The starting design is a 122-residue nanobody modelled against the HicA-like toxin of a bacterial HicAB toxin-antitoxin system.

Starting nanobody: QWQLVESGGGLVQAGGSLRLSCTASGFTLSRYTNGWYRQTAGNEREWVAFIFRDGFTIYADSVKGRFTISRDNAKNTVYLQMNSLKPEDTAVYYCATQENSEDSGIGILSYWGQGTPVTVSS

Target: MGKIEKTLDSVLRGTSDANISFKDLCKLLKTLGFTERVRGDHFIYTKPQIEEILNIQPIGALAKAYQVKQVRTVILKYKLGNFHGS

This is the structural model for those sequences.
């Protein structure tokens, strides 16, 4: 299982939200097709056909747990965790 | 009661300009991130521009350089200045505000206006 797949699994399981690497979360979002825009510590992610705009911030090397939950909600709502087609 | 009311839409020729306004009542816009979306016929709504609490702005690639979002906190109003309009900008434009602003995240939009139609003729 690759690092992106491990990150996705950790986000989806929801048991490690306070312990998700910020860099890994950013890589996951880009792999899922989000466009990244950065200002200061705001990392903003947008994707066509997705209404939500995700704004994540680091706390040290980790993502904030609240924002991991928001990312999980969007991944589940738009079924992005299975991006191989059905 | 919390409301967003858009205005300023209409018919304009290609190359022209329009300024959309979105006035909030019942809450203070500047406590939240505010933005504009649009919906063209047969498509999902797409985001156009956002302004964050600290004044940072982002734009969809299709409008960058032509559209400008701004906010007047004293009037509790957010604006979208649309220049160099093209027929593909034809859409219903919606103002939106994210309710959960204090954690600096923009995950879930809470309030939407009724929309203001914009038609750009060729």

Every structure and outcome here reflects a computational prediction of the interface, not a laboratory measurement. Residues are numbered sequentially along each chain, not by an antibody scheme.

The nanobody's Trp47, Phe50, Ile58 and Ile106 gather around target Ile53, while its CDR2 residues Phe52, Phe56 and Ile58 cover target Ile44. In the framework, Arg45 forms a salt bridge with target Glu51, as does Asp61 with target Arg37. CDR3 adds hydrogen bonds, from Asn100 to target Tyr66 and from Ser104 to target Asn55 and Gln57.

Each mutant is compared with its parent, the best design so far. Residues belong to the nanobody unless marked as the target's.

## Positions 56, 57, 58 and 106

Would changing phenylalanine 56 to tyrosine, threonine 57 to isoleucine, isoleucine 58 to proline and isoleucine 106 to leucine be expected to raise or lower binding? Lower it, most likely.

In the parent, these positions cover target Arg39, Ile44, Ile53 and Asn55. The mutant cannot be placed reliably, so its contacts are unknown. Proline may distort the CDR2 backbone, but no single mutation can be blamed.

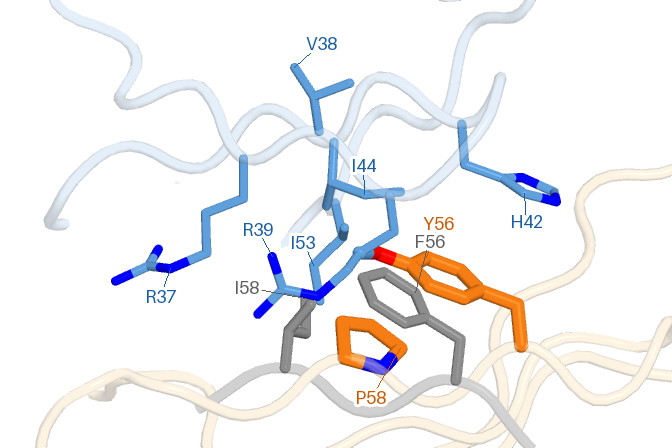
Phenylalanine 56 to tyrosine and isoleucine 58 to proline, with old side chains gray, new ones orange, and target residues, including Arg39, Ile44 and Ile53, blue. Dashes in these pictures mark polar contacts in a single prediction; the text counts only contacts that most of the models share.

## Positions 56, 100, 105 and 108

In what direction, if any, would phenylalanine 56 to arginine, asparagine 100 to leucine, glycine 105 to arginine and isoleucine 108 to leucine move binding? Downward, by prediction.

Again, no dependable pose emerges. Arg56 could repel target Arg39, where the parent's ring rests, and leucine cannot reproduce the Asn100 hydrogen bond to target Tyr66. The parent's Gly105 and Ile108 only graze the target.

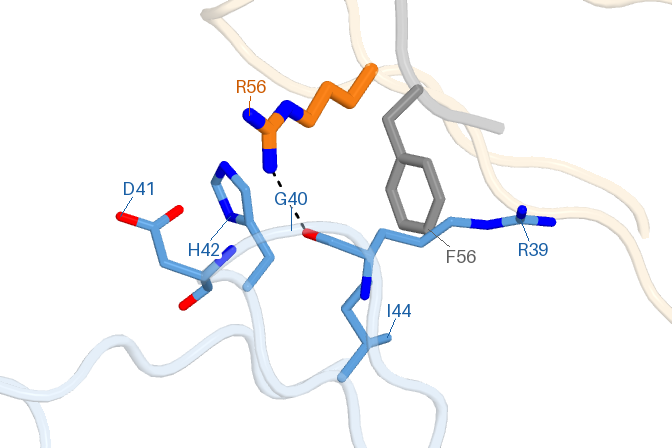
Phenylalanine 56 to arginine, near target Arg39, His42 and Ile44.

## Position 106

Is isoleucine 106 to threonine a gain, a loss or neutral for binding? A predicted gain, and this mutant becomes the parent.

Ile106 lies against target Ile53 and Asn55, whereas Thr106 meets target Lys69 in a shifted pose. Gln98 now hydrogen-bonds to the backbone of target Glu51 and Ile53, and the Asn100 backbone to target Gln70, while bonds to target Tyr66 and Asn55 disappear. The smaller, polar side chain may let CDR3 settle more favorably.

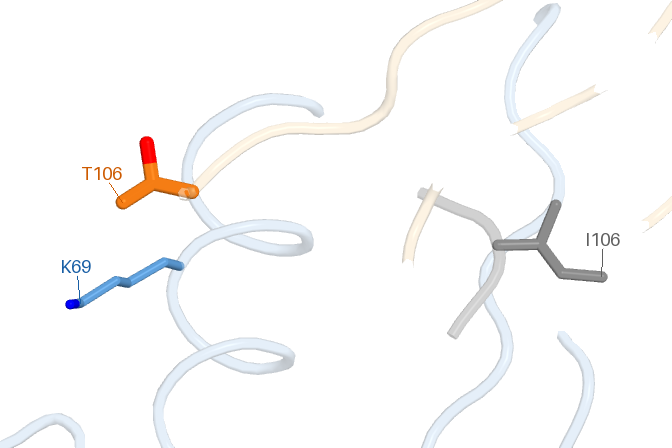
Isoleucine 106 to threonine beside target Lys69, with the old binder laid onto the new pose.

## Position 56

Does phenylalanine 56 to methionine leave binding intact? No, it is predicted to impair it.

Methionine still touches target Arg39 and Ile44 and also reaches target His42. However, Ile58 and Tyr59 lose hold of target Arg37, and Gln98 loses its bond to target Glu51. A rigid ring may brace this region better than a flexible chain.

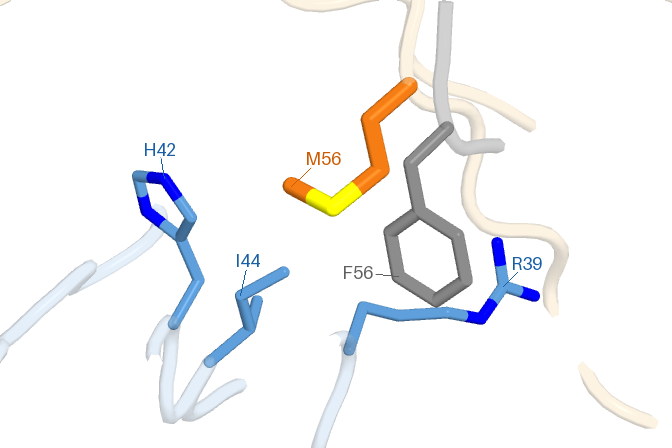
Phenylalanine 56 to methionine, with target Arg39, His42 and Ile44.

## Position 58

Is isoleucine 58 to threonine an improvement over the parent? No, it is a large step backward in predicted binding.

The parent's Ile58 rests against target Arg37, and the mutant finds no convincing placement. Threonine keeps the branched shape but is shorter and polar, suggesting that nonpolar surface matters here.

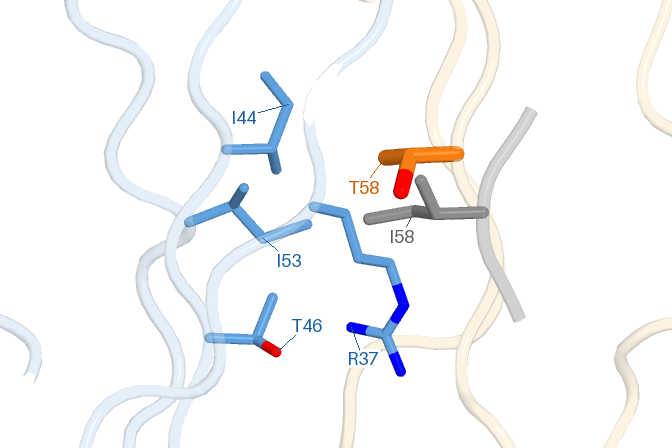
Isoleucine 58 to threonine, near target Arg37, Ile44 and Ile53.

## Methionine at position 100

Would asparagine 100 to methionine be expected to raise or lower binding? Lower it, most likely.

The backbone hydrogen bond to target Gln70 gives way to packing against target Ile53, Leu54 and Asn55. Gly107 also loses its bond to target Gln70. Tucking in a greasy side chain may pull the loop away from its polar partner.

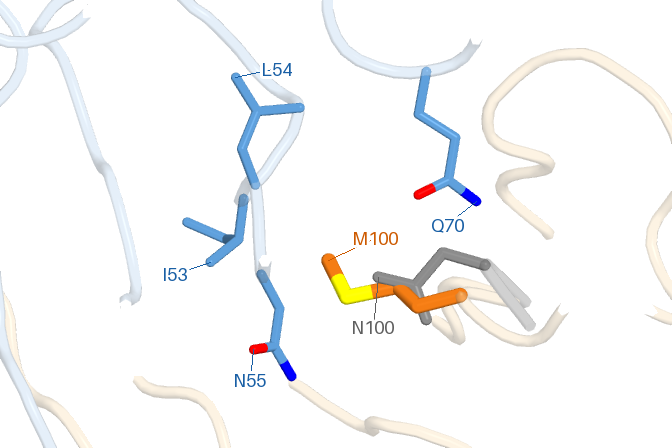
Asparagine 100 to methionine, with target Ile53, Leu54, Asn55 and Gln70.

## Leucine at position 100

Which way, if any, would asparagine 100 to leucine move binding? Sharply downward, in the prediction.

Without a trustworthy pose, the fate of the backbone bond to target Gln70 is unknown. Leucine resembles asparagine in shape, so, taken with methionine, it points to a need for polarity here.

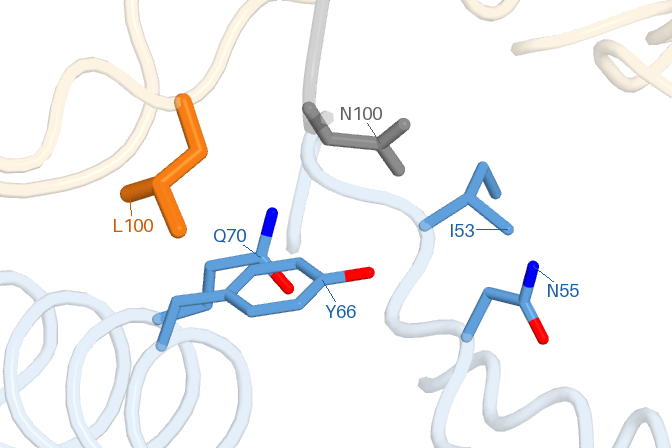
Asparagine 100 to leucine, near target Asn55, Tyr66 and Gln70.

## Positions 55, 56, 98 and 108

Do glycine 55 to tyrosine, phenylalanine 56 to glutamine, glutamine 98 to asparagine and isoleucine 108 to arginine amount to a gain, a loss or neither? A loss in predicted binding.

The pose shifts, and the shorter Asn98 no longer reaches the target backbone. Gln56 trades target Ile44 for a bond to the backbone of target Gly40, while position 55 still makes no lasting contact. Arg108 leaves target Glu52 and Gln70 for a salt bridge with target Glu51, but sits near the positive target Lys77. The blame could be shared.

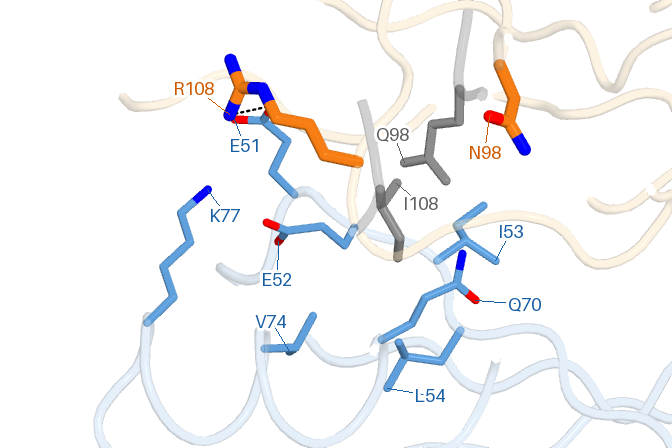
Isoleucine 108 to arginine and glutamine 98 to asparagine, with target Glu51, Ile53 and Lys77.

## Position 98

Does glutamine 98 to alanine leave binding intact? No, modelled binding weakens.

Alanine has no amide to bond with the backbone of target Glu51 and Ile53. The pose shifts, and CDR3 also loses contacts with target Gln70 and Tyr66, suggesting that Gln98 anchors the wider loop.

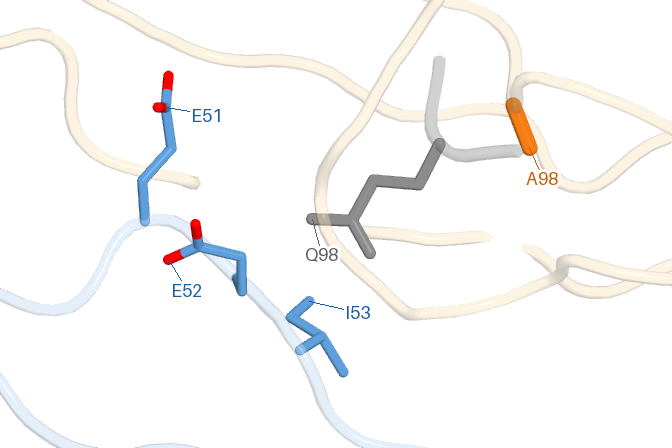
Glutamine 98 to alanine, beside target Glu51, Glu52 and Ile53.

## Positions 99 and 100

Is glutamate 99 to aspartate, together with asparagine 100 to aspartate, an improvement? Yes, predicted binding improves, and both mutations carry forward.

Position 99 has no stable target contact before or after. Asp100 keeps the backbone bond to target Gln70, while Gly107 loses its own. These contacts do not explain the gain, and neither mutation can claim it alone.

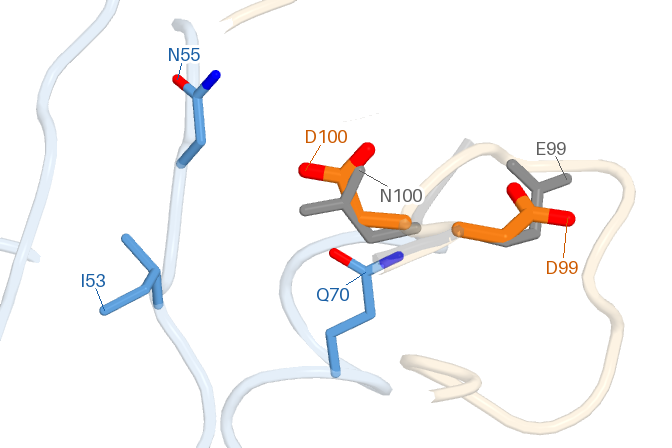
Glutamate 99 to aspartate and asparagine 100 to aspartate, with target Ile53, Asn55 and Gln70.

## Position 52

Should phenylalanine 52 to tyrosine be expected to raise or lower binding? Lower it, most likely.

Either ring lies against target Ile44 and Asn55, and the mutant even adds a bond from the Thr106 backbone to target Thr73. The contacts give no clear reason, though partly burying a hydroxyl could carry a cost.

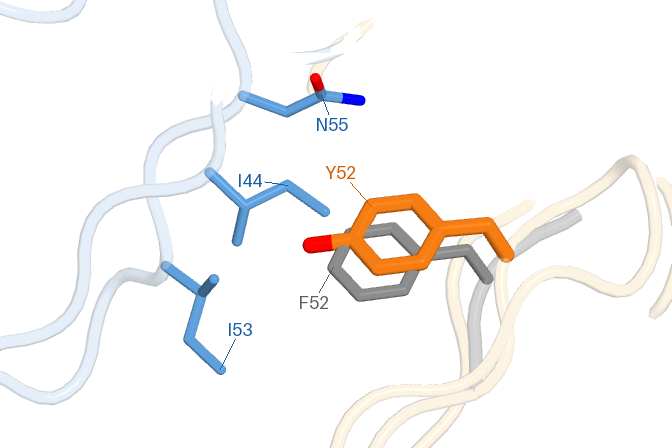
Phenylalanine 52 to tyrosine, with target Ile44, Ile53 and Asn55.

## Positions 50 and 58

In what direction, if any, would phenylalanine 50 to glutamine and isoleucine 58 to tryptophan move binding? Far downward, as computed.

Gln50 still touches target Ile53 and Trp58 target Arg37, but positions 56 and 58 both lose target Ile44. The Arg45 salt bridge to target Glu51 breaks too. Added polarity and bulk may together spoil a closely fitted hydrophobic patch.

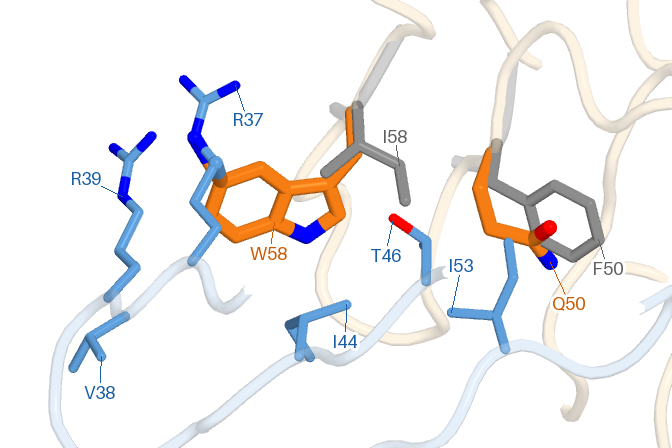
Phenylalanine 50 to glutamine and isoleucine 58 to tryptophan, with target Arg37, Ile44 and Ile53.

## Isoleucine at position 109

Is leucine 109 to isoleucine a gain, a loss or neutral? About neutral for predicted binding, so the parent stays.

Neither isomer holds a lasting contact with the target, which probably explains the indifference. A new bond from the Thr106 backbone to target Thr73 brings no evident benefit.

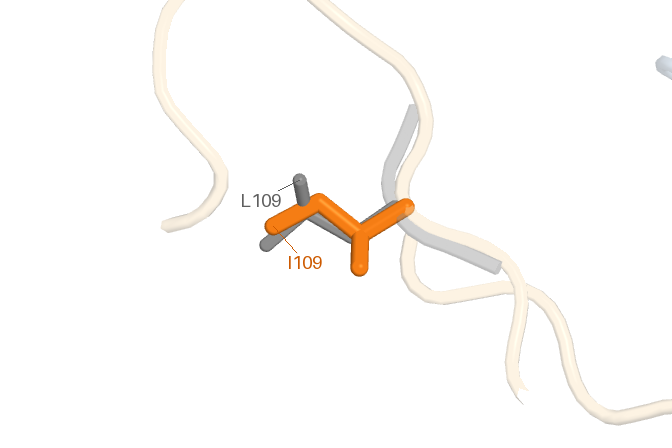
Leucine 109 to isoleucine, with no target residue close enough to draw.

## Positions 52, 108, 109 and 110

Do phenylalanine 52 to aspartate, isoleucine 108 to leucine, leucine 109 to isoleucine and serine 110 to lysine leave binding intact? Yes, and they are predicted to improve it, making this the new parent.

In a shifted pose, Asp52 replaces ring packing with a hydrogen bond to target Asn55. Leu108 keeps target Glu52 and trades target Gln70 for target Thr73 and Lys77. Ile109 now rests on target Glu51 and Glu52, bonding to the latter through its backbone, while position 110 remains unengaged.

Elsewhere, Arg53 bonds to target Tyr66 and Asp54 to target His42, and Thr33 meets target Ile53 as Trp47 leaves it. Since Ile109 alone is neutral, the gain seems to need at least one of its companions.

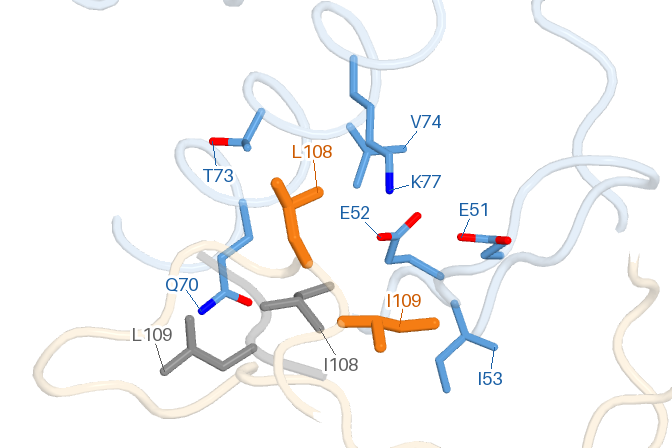
Isoleucine 108 to leucine and leucine 109 to isoleucine, with target Glu51, Glu52, Thr73 and Lys77.

## Position 107

Is glycine 107 to asparagine an improvement over the parent? No, it is a predicted step backward.

Where glycine only brushes the surface, asparagine bonds to the backbone of target Ile53 and leans on target Gln70. Yet Ser101 and Gly105 lose their backbone bonds to target Gln70, and Arg53 its bond to target Tyr66. The added side chain may crowd the loop.

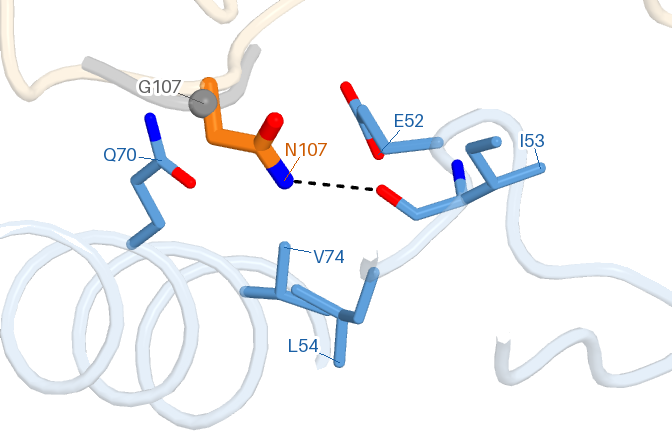
Glycine 107 to asparagine, with target Glu52, Ile53 and Gln70.

## Asparagine at position 109

Would isoleucine 109 to asparagine be expected to raise or lower binding? Lower it, most likely.

Asn109 lets go of target Glu51 and Glu52, and the Arg45 salt bridge and bonds to target Tyr66 and Gln70 are lost as well. New contacts, including a Lys110 bond to the backbone of target Glu51, do not compensate. In this pose, nonpolar packing at 109 appears to seat the loop.

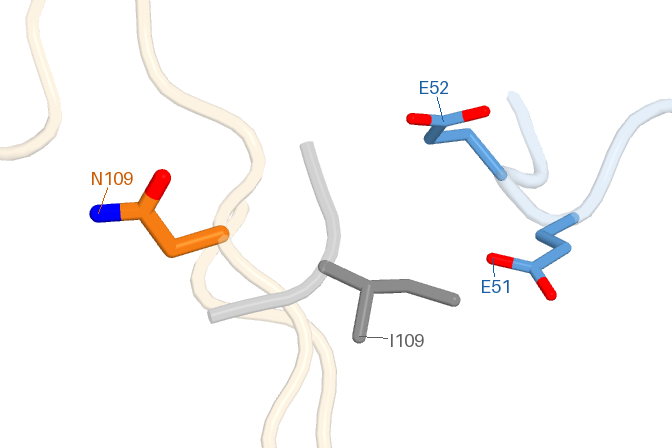
Isoleucine 109 to asparagine, beside target Glu51 and Glu52.

## Isoleucine at position 33

Which way, if any, would threonine 33 to isoleucine move binding? Predicted binding stays about where it is, and the parent is retained.

Both side chains touch target Ile53 from CDR1. Asp52, Arg53 and Asp54 lose their hydrogen bonds to target Asn55, Tyr66 and His42, and the contacts do not reveal why this costs so little.

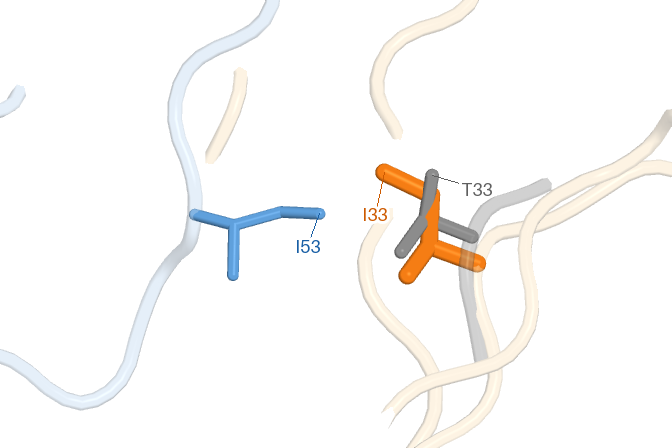
Threonine 33 to isoleucine, beside target Ile53.

## Serine at position 33

Is threonine 33 to serine a gain, a loss or neutral? A large predicted gain in binding, and the mutation is kept.

Lacking threonine's methyl group, Ser33 gives up steady contact with target Ile53. Trp47 regains target Arg37 and Ile53, and Phe50 reaches target Ile44, although Leu108 leaves target Lys77. A smaller residue may give these aromatic rings room to settle, which neither threonine nor isoleucine would offer.

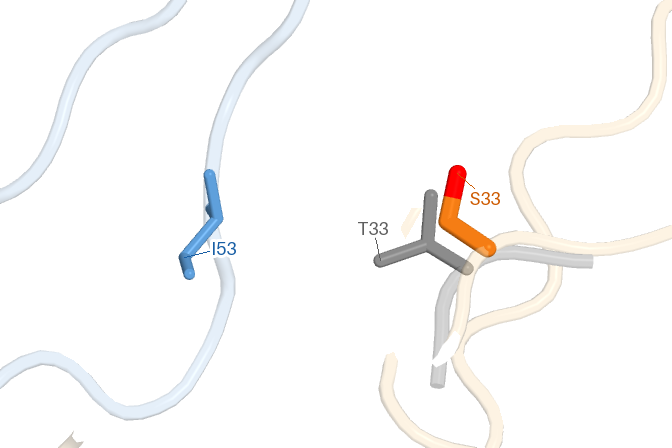
Threonine 33 to serine, beside target Ile53.

## The resulting design

The Ser33 mutant is the best overall and is predicted to bind far better than the starting design, with a confidently modelled interface. It differs from the start by Ser33, Asp52, Asp99, Asp100, Thr106, Leu108, Ile109 and Lys110.

Final nanobody: QWQLVESGGGLVQAGGSLRLSCTASGFTLSRYSNGWYRQTAGNEREWVAFIDRDGFTIYADSVKGRFTISRDNAKNTVYLQMNSLKPEDTAVYYCATQDDSEDSGTGLIKYWGQGTPVTVSS

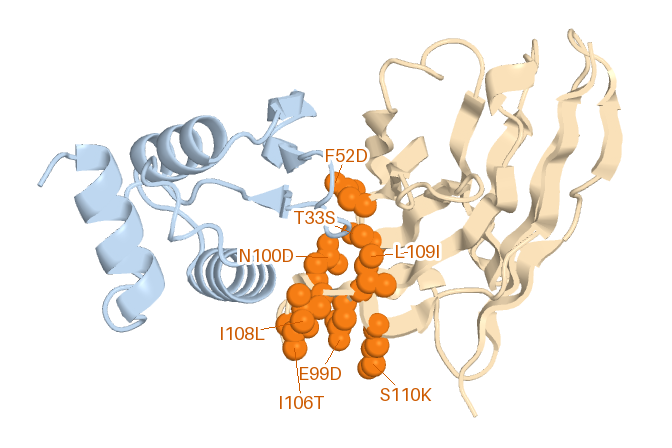
The whole final complex, with the target pale blue, the binder pale orange, and side chains that differ from the start as orange spheres.

## What this target wants

The predictions favor a fitted hydrophobic face over target Ile44 and Ile53 and the nearby target Arg37 and Arg39. Aromatic Trp47, Phe50 and Phe56 and aliphatic Ile58 supply it, with a small serine at 33 apparently leaving them room.

Along the target loop from Glu51 to Ile53, they favor the long amide of Gln98 and nonpolar side chains at 108 and 109, alongside Tyr37 and the positive Arg45. Polar contacts complete the interface: Asp52, Arg53 and Asp54 engage target Asn55, Tyr66 and His42, while the CDR3 backbone bonds to target Gln70. That loop fares best with a small polar residue at 100, threonine at 106 and glycine at 107.

The predictions disfavor greasy residues at 100, a shortened side chain at 98, loss of the ring at 56, tyrosine at 52, and polar replacements at 58 or 109. They also argue against adding a local contact at the expense of the backbone hydrogen bonds to target Gln70.